Substitutions in a minibinder against a Cyanobium carboxymuconolactone decarboxylase family protein

The starting design was a 94-residue helical minibinder, modelled against a carboxymuconolactone decarboxylase family protein from an unclassified Cyanobium.

Target sequence: MHSPDLLAPFLNWWVTSKSSMSFGERQQELVILRIGCLYASDYVWKHHVLVAKEFGASDEEIEAVRMGRFEAFNGLERALLTLTEAMVEERTVSAELWSEYGSQLSAQQVVDLIGLVSQYVLFALTNNVLQVPIETSMPHVPGLTQP

Starting binder: NRKKELAEFYKKEGEEHKKEAIELLKEYEKKSKGSDKERKKLKKDLQELIDELTEFFDEIMNDEDISPSDVQDIFDQVRFLLAFLIFSLKELNQ

This is the structural model for those sequences.
């Protein structure tokens, strides 16, 4: 048994969140890519690498996200990636990380980041647990694991 | 222009697929433990929609005129629902 009455409200939340996002498209894609890495979702990774490149992410930046090397990023983007990592790995953000990075985000951006992280964790888990295959027509994009 | 119209066409198709998937999942919830006839129809309907969504993704991924950023949001949404369709079919086949 699923819960189809919950699927539509979740998708509406997802759509509304994306349309009112308080940080830019490139910043969103960097966060989404890191979630793809942390949850080993080849779908999220492969599809969002293509989108991230359209928003100006270089191959070097994409590799840095894959490796968790956030010193390659500055300002807001470094904060977003570092806080995303902490939310997933530590299931919270420590006082030290708030002291170092918290001033980089507005209150709205903090709420939006929590939402985006939660949405793509749910999406990655859904794909992984329910074993959804990736599209065969996809342009070659190296996966998280070796091809 | 033509690229913008094409992206909107695929977004609209994706919205229709979302509606179809949600309705079929509602039907699954009601009938998955029903008669053999009801379960057989569910299996057929699930497989048909899974095939349609698979073709939808492949069609867009092969379309050189579509930029990924224009359609990725609808892709993520429809793929989320595809996961539940596939799981539902697996459950019926047990």
């Amino acid at each position: 048994m699923h819960s189809p009455d919950l699927l539509a409200p979740f998708l509406n939340w997802w759509v509304t969140s994306k349309s009112s996002m308080s940080f830019g498209e490139r910043q969103q894609e960097l966060v989404i890519l890191r979630i793809g890495c942390l949850y080993a979702s080849d779908y999220v990774w492969k599809h969002h690498v293509l989108v991230a490149k359209e928003f100006g992410a270089s191959d070097e930046e994409i590799e840095a996200v894959r490796m968790g090397r956030f010193e390659a990023f500055n300002g807001l983007e470094r904060a977003l990636l570092t806080l995303t990592e902490a939310m997933v790995e530590e299931r919270t953000v420590s006082a030290e990380l708030w002291s170092e990075y918290g001033s980089q985000l507005s209150a709205q951006q903090v709420v939006d980041l929590i939402g985006l992280v939660s949405q793509y964790v749910l999406f990655a888990l859904t794909n992984n647990v329910l074993q959804v295959p990736i599209e065969t027509s996809m342009p070659h994009v190296p996966g998280l694991t070796q091809p | 222009n033509r690229k913008k119209e094409l992206a909107e066409f695929y977004k609209k198709e994706g919205e229709e697929h979302k509606k179809e998937a949600i309705e079929l999942l509602k039907e699954y919830e009601k009938k998955s433990k029903g008669s053999d006839k009801e379960r057989k129809k569910l299996k057929k309907d699930l497989q048909e929609l899974i095939d349609e969504l698979t073709e939808f993704f492949d069609e867009i991924m092969n379309d050189e005129d579509i930029s990924p950023s224009d359609v990725q949001d609808i892709f993520d949404q429809v793929r989320f629902l595809l996961a539940f369709l596939i799981f539902s079919l697996k459950e019926l086949n047990q």

Helix 3 of the binder made most of the contacts. Its first part met a largely polar region around target Y43, H47, H48 and E54, and its later turns lay against target L7, L11, F123 and L130. Helix 1 rested on the target's N-terminal end, while helix 2 reached the loop around target E135 and S137.

All structures and outcomes here were computed, not measured. Each variant was compared with the reference, meaning the best design up to that point.

1. What T54N did to predicted binding was weaken it greatly. Binder T54, in helix 2, had no stable contact with the target, and the variant could not be placed with confidence. Asparagine is a poor helix former and may have disturbed the binder's fold, but the contacts offered no explanation.

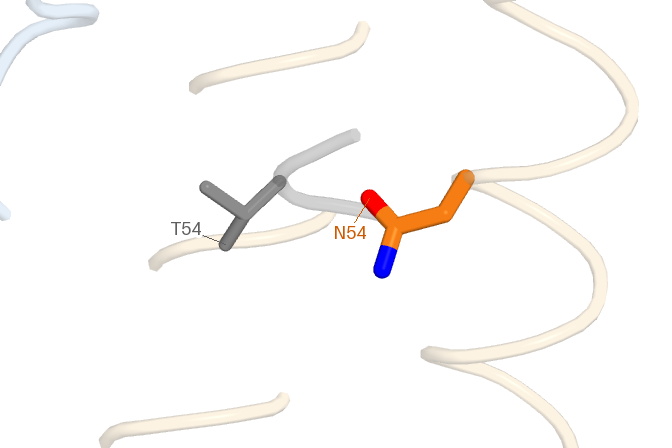
T54N laid onto the earlier design's pose, with the old side chain gray and the new one orange; target residues, blue in these close-ups, are too distant to appear. Dashes in these pictures mark polar contacts in a single prediction; the discussion ignores those that don't recur across predictions.

2. The F84W variant showed essentially unchanged predicted binding. In helix 3, F84 had rested against target L7, T126 and L130. Tryptophan kept L130 and reached M1 in place of the others, suggesting that this nonpolar patch could accommodate a larger ring without rewarding it.

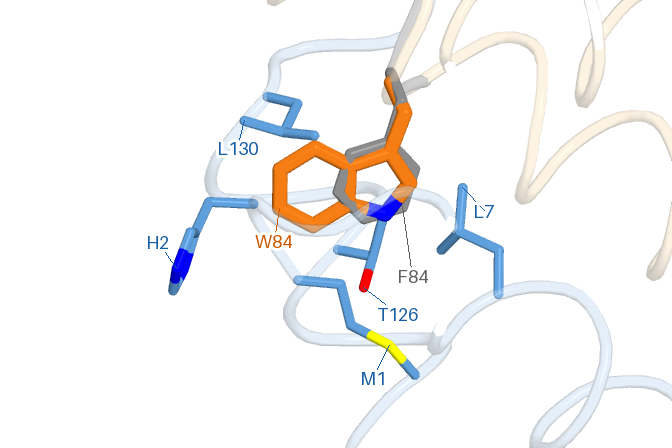
F84W with target M1, H2, L7, T126 and L130.

3. Once Y28F/P68A/D76E was introduced, the binder became a much weaker one in the model. Position 28 lost target H2, and position 68, at the start of helix 3, lost target L50 and E54. The longer E76 still hydrogen-bonded to target H48 and Y120 but gave up Y43 and W14. The pose shifted, and the loss could not be assigned to any one substitution.

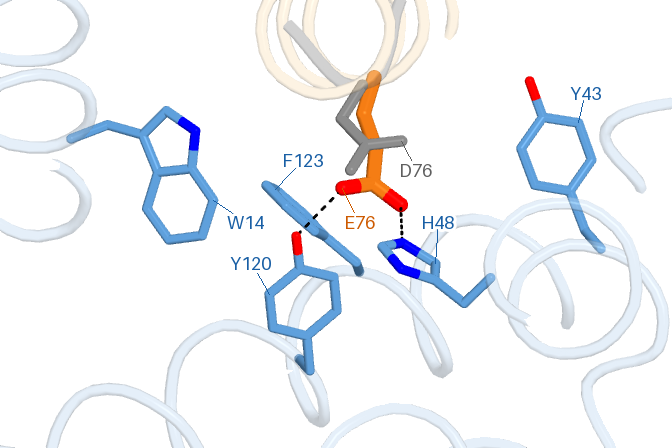
D76E with target W14, Y43, H48, Y120 and F123.

4. D76W sharply weakened predicted binding. Binder D76 had hydrogen-bonded to target Y43, H48 and Y120. Tryptophan lay against target W14, Y43 and F123 but made none of those bonds, and the binder moved. Despite its aromatic lining, this site appeared to need a small acceptor for the tyrosine hydroxyls and the histidine.

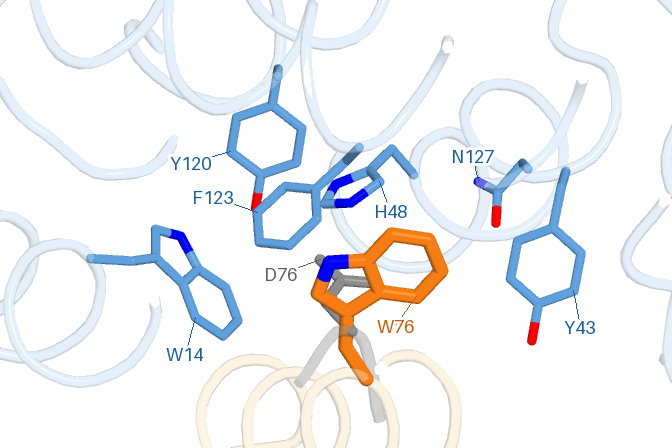
D76W with target W14, Y43, H48, Y120, F123 and N127.

5. The F57W/S69H/E91R variant showed reduced binding in the prediction. W57 lost the contact with target E135, and R91 lost a marginal one with target H2. H69 touched target E25 and F55 but lacked serine's hydrogen bonds to target E54. Those bonds may have helped seat helix 3, though any of the substitutions could have caused the accompanying change in pose.

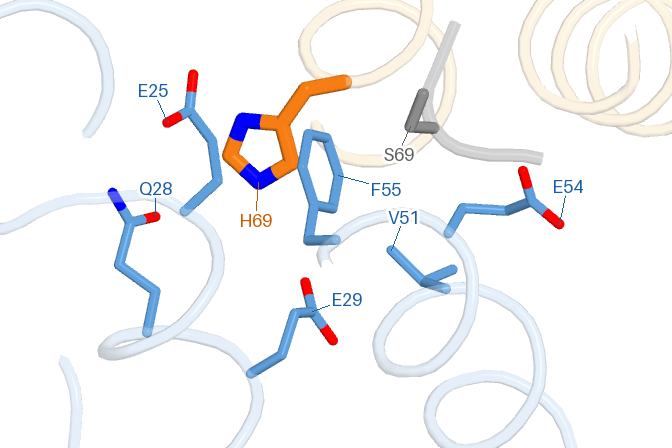
S69H with target E25, Q28, E29, V51, E54 and F55.

6. With K90V, the binder was expected to be far weaker. K90, late in helix 3, had only grazed target L130 and Q131. Valine made no lasting contact, and the pose changed, taking helix 1 off target H2, P4 and A8. So slight a lost contact did not explain the effect; valine's low helix preference may have contributed.

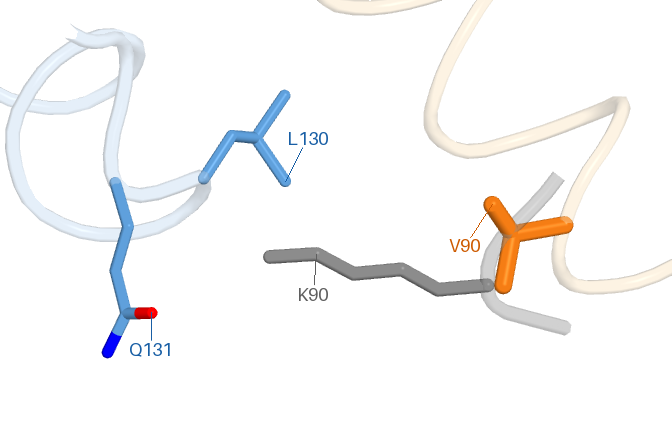
K90V with target L130 and Q131.

7. What F75P did to computed binding was leave it about as it was. Proline, like phenylalanine, touched target H47. Binder Q72 lost its hydrogen bonds to target Y43 and H47, while binder F57 and D58 gained contact with target T136. The ring seemed dispensable, although proline within a helix remains a risk to folding.

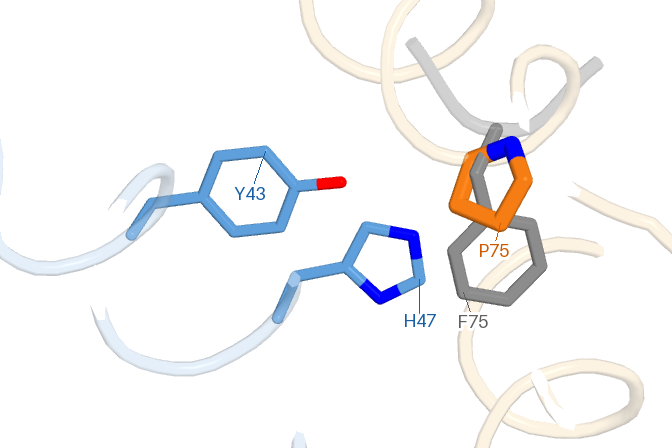
F75P with target Y43 and H47.

8. The F84Y variant showed about the same predicted binding as the reference. Tyrosine retained target L7 and L130 and exchanged T126 for M1. Its hydroxyl found no hydrogen bond, so, as with tryptophan, the aromatic ring was probably what counted.

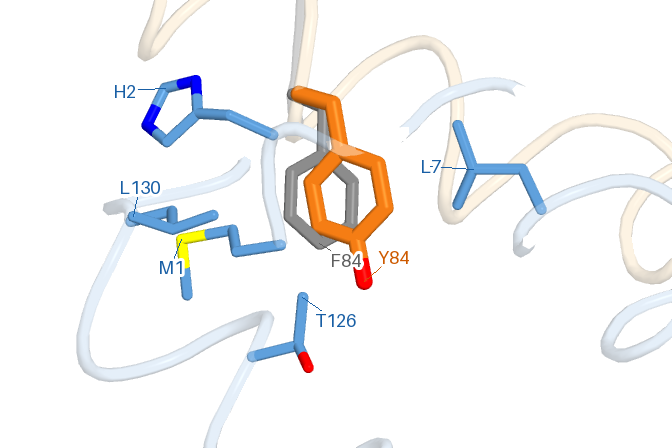
F84Y with target M1, H2, L7, T126 and L130.

9. Once D58E/D76E/F84N was introduced, the modelled binder became far weaker, with no reliable pose. The substitutions lengthened the aspartate that had bonded to target S137, lengthened the one held by target Y43, H48 and Y120, and put a small polar group where a ring had met target leucines. Their separate effects could not be told apart.

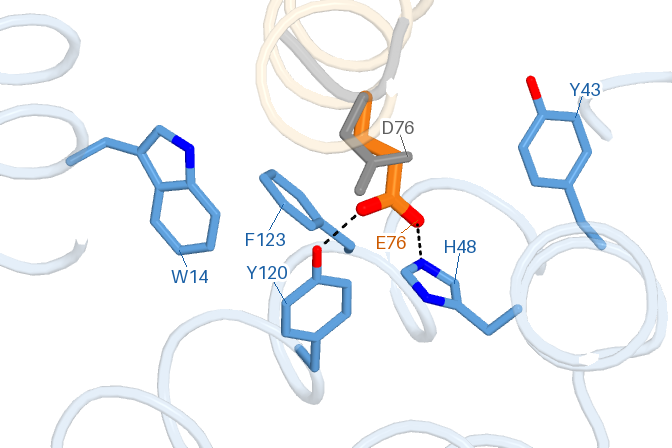
D76E with target W14, Y43, H48, Y120 and F123.

10. K18S left predicted binding much as it was. Binder K18, in helix 1, had only brushed target L11, and serine made no persistent contact. Binder Y28 also lost target H2, so both contacts looked peripheral.

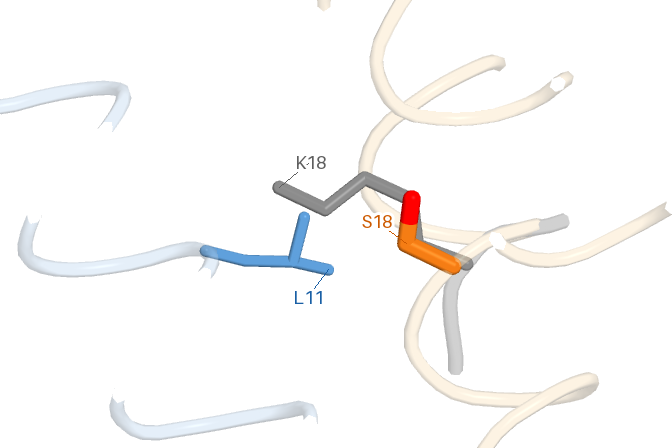
Binder K18S with target L11.

11. The R2F/E5K/D73F variant showed improved predicted binding and became the reference. Binder positions 2 and 5 had no regular target contact before or after. In helix 3, D73 had formed a salt bridge with target K18, whereas F73 settled against target W14 and V15. Covering that hydrophobic surface plausibly outweighed the ion pair, but D73F was never tested alone.

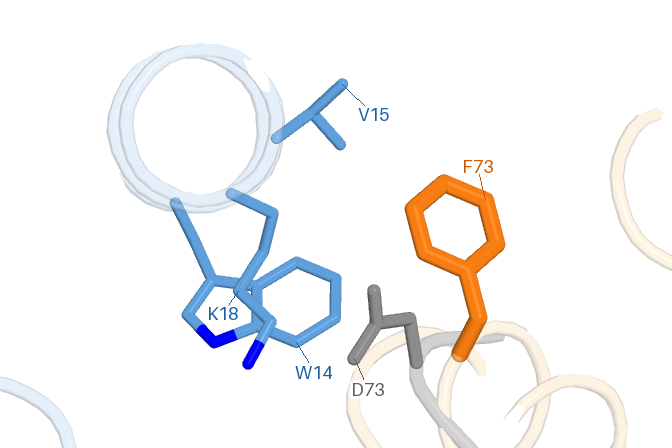
D73F with target W14, V15 and K18.

12. With Q72T/F75I/A83G added, the binder was predicted to be neither tighter nor weaker. T72 stayed against target H47 and V51 without glutamine's hydrogen bonds to Y43 and H47. I75 only skimmed target Y43, H47 and E135, and G83 loosened the contact with target L130. These helix 3 positions apparently tolerated smaller side chains, at least together.

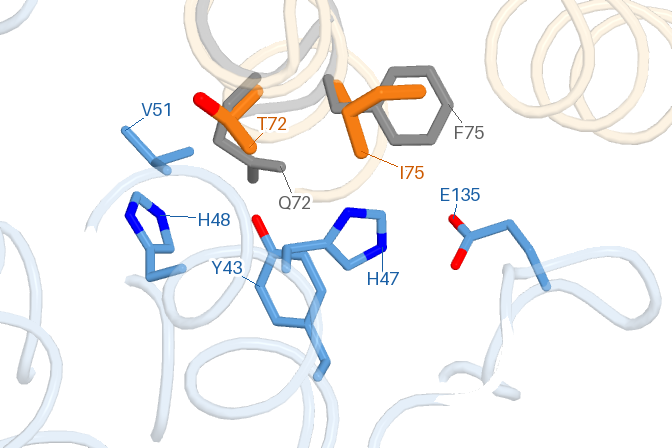
Q72T and F75I with target Y43, H47, H48, V51 and E135.

13. What F84T did to modelled binding was weaken it severely. Phenylalanine had covered target M1, L7, T126 and L130, while threonine scarcely reached M1 and H2. Since tryptophan and tyrosine had been tolerated, the likely cause was the loss of a large ring spanning this patch.

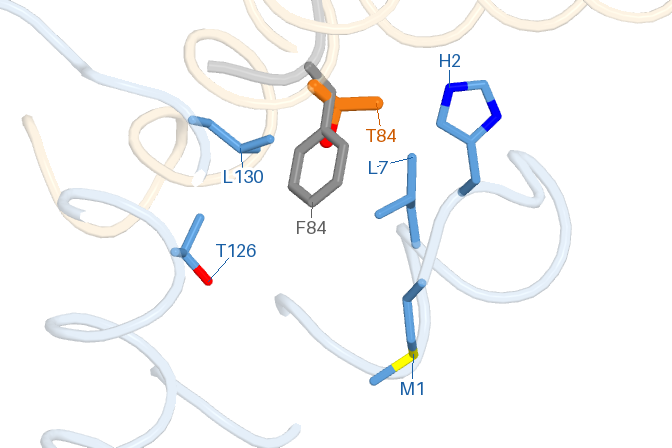
F84T with target M1, H2, L7, T126 and L130.

14. The M61Q variant showed stronger predicted binding and became the new reference, retaining R2F/E5K/D73F. In helix 2, methionine had made only packing contacts, with target H47, M138 and P139. Glutamine kept M138 and hydrogen-bonded to target H47 and S137, and binder S67 regained a bond to target E54. An amide of similar length probably suited these polar neighbours better.

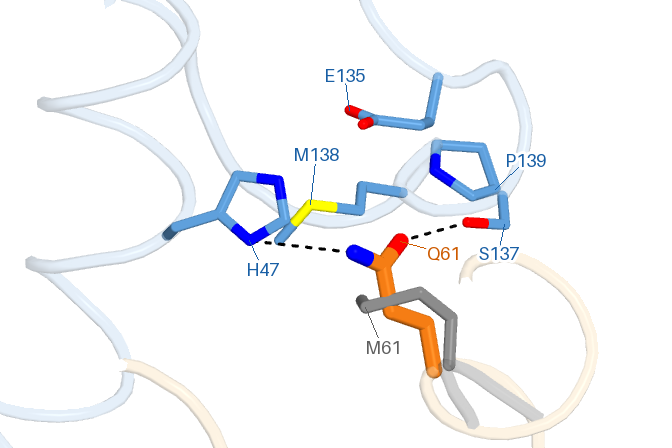
M61Q with target H47, E135, S137, M138 and P139.

15. Once P68A/D76E/L85I was introduced, the binder was computed to be much weaker. Position 85 had no stable target contact with either residue. As in variant 3, A68 lost target L50 and E54, E76 lost target W14 and the bond to Y43, and the pose shifted. The repetition cast suspicion on the shared substitutions without separating them.

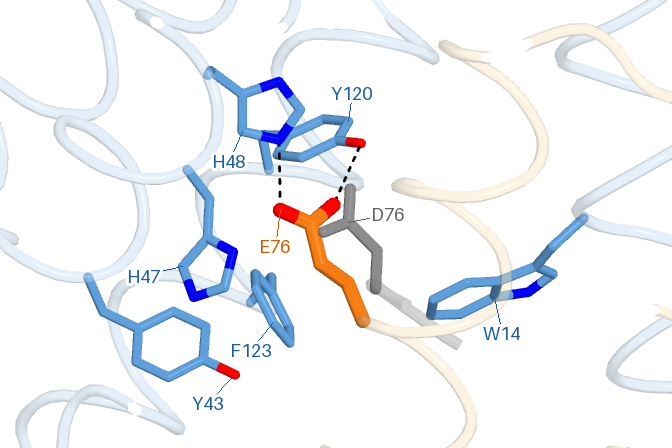
D76E with target W14, Y43, H47, H48, Y120 and F123.

16. R79A weakened predicted binding. From the middle of helix 3, arginine had lain against target Y43 and F123, hydrogen-bonded to target N127 and the backbone of V132 and P133, and formed a salt bridge with target E135. Alanine kept only the Y43 contact, presumably lacking both the reach and the donors to hold that loop.

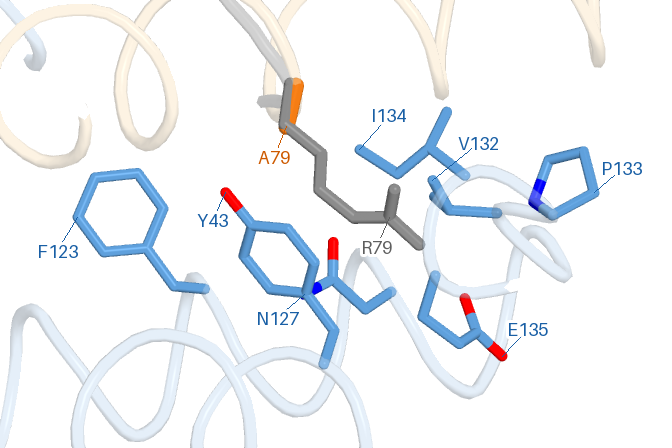
R79A with target Y43, F123, N127, V132, P133, I134 and E135.

The best design overall was variant 14, carrying R2F/E5K/M61Q/D73F. It was predicted to bind better than the start, with a confidently modelled interface.

Final binder: NFKKKLAEFYKKEGEEHKKEAIELLKEYEKKSKGSDKERKKLKKDLQELIDELTEFFDEIQNDEDISPSDVQFIFDQVRFLLAFLIFSLKELNQ

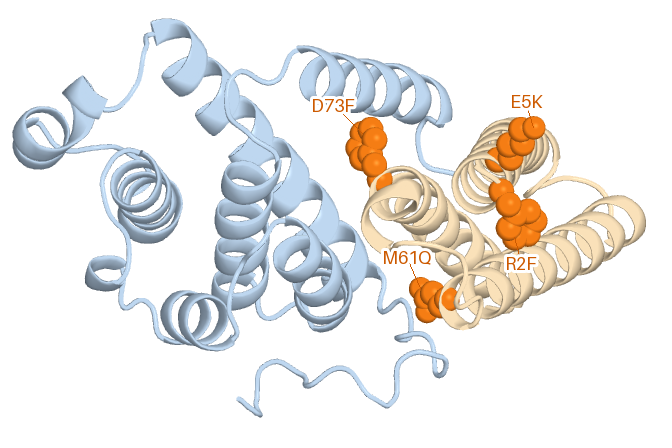
The final complex, with the target pale blue, the binder pale orange and the side chains that differ from the start as orange spheres.

For this target, the predictions favored an interface carried by binder helix 3. They preferred aspartate at 76 for target Y43, H48 and Y120, arginine at 79 for target N127 and the loop through E135, and an aromatic ring at 84 near target L130. Binder F80 and L81 also covered the hydrophobic surface around target L7 and L11, but were never varied. Glutamine at 61 was favored for bonding to target H47 and S137, as was phenylalanine at 73 against target W14 and V15, though only alongside R2F/E5K. Binder positions 18, 72, 75 and 83 looked more forgiving.

The predictions argued against a bulky residue at 76 and small ones at 79 or 84. D76E, P68A and S69H appeared only in combinations predicted to bind worse, so keeping the originals was the cautious choice. T54N and K90V were also disfavored, a reminder that a position with little target contact was not necessarily free to change.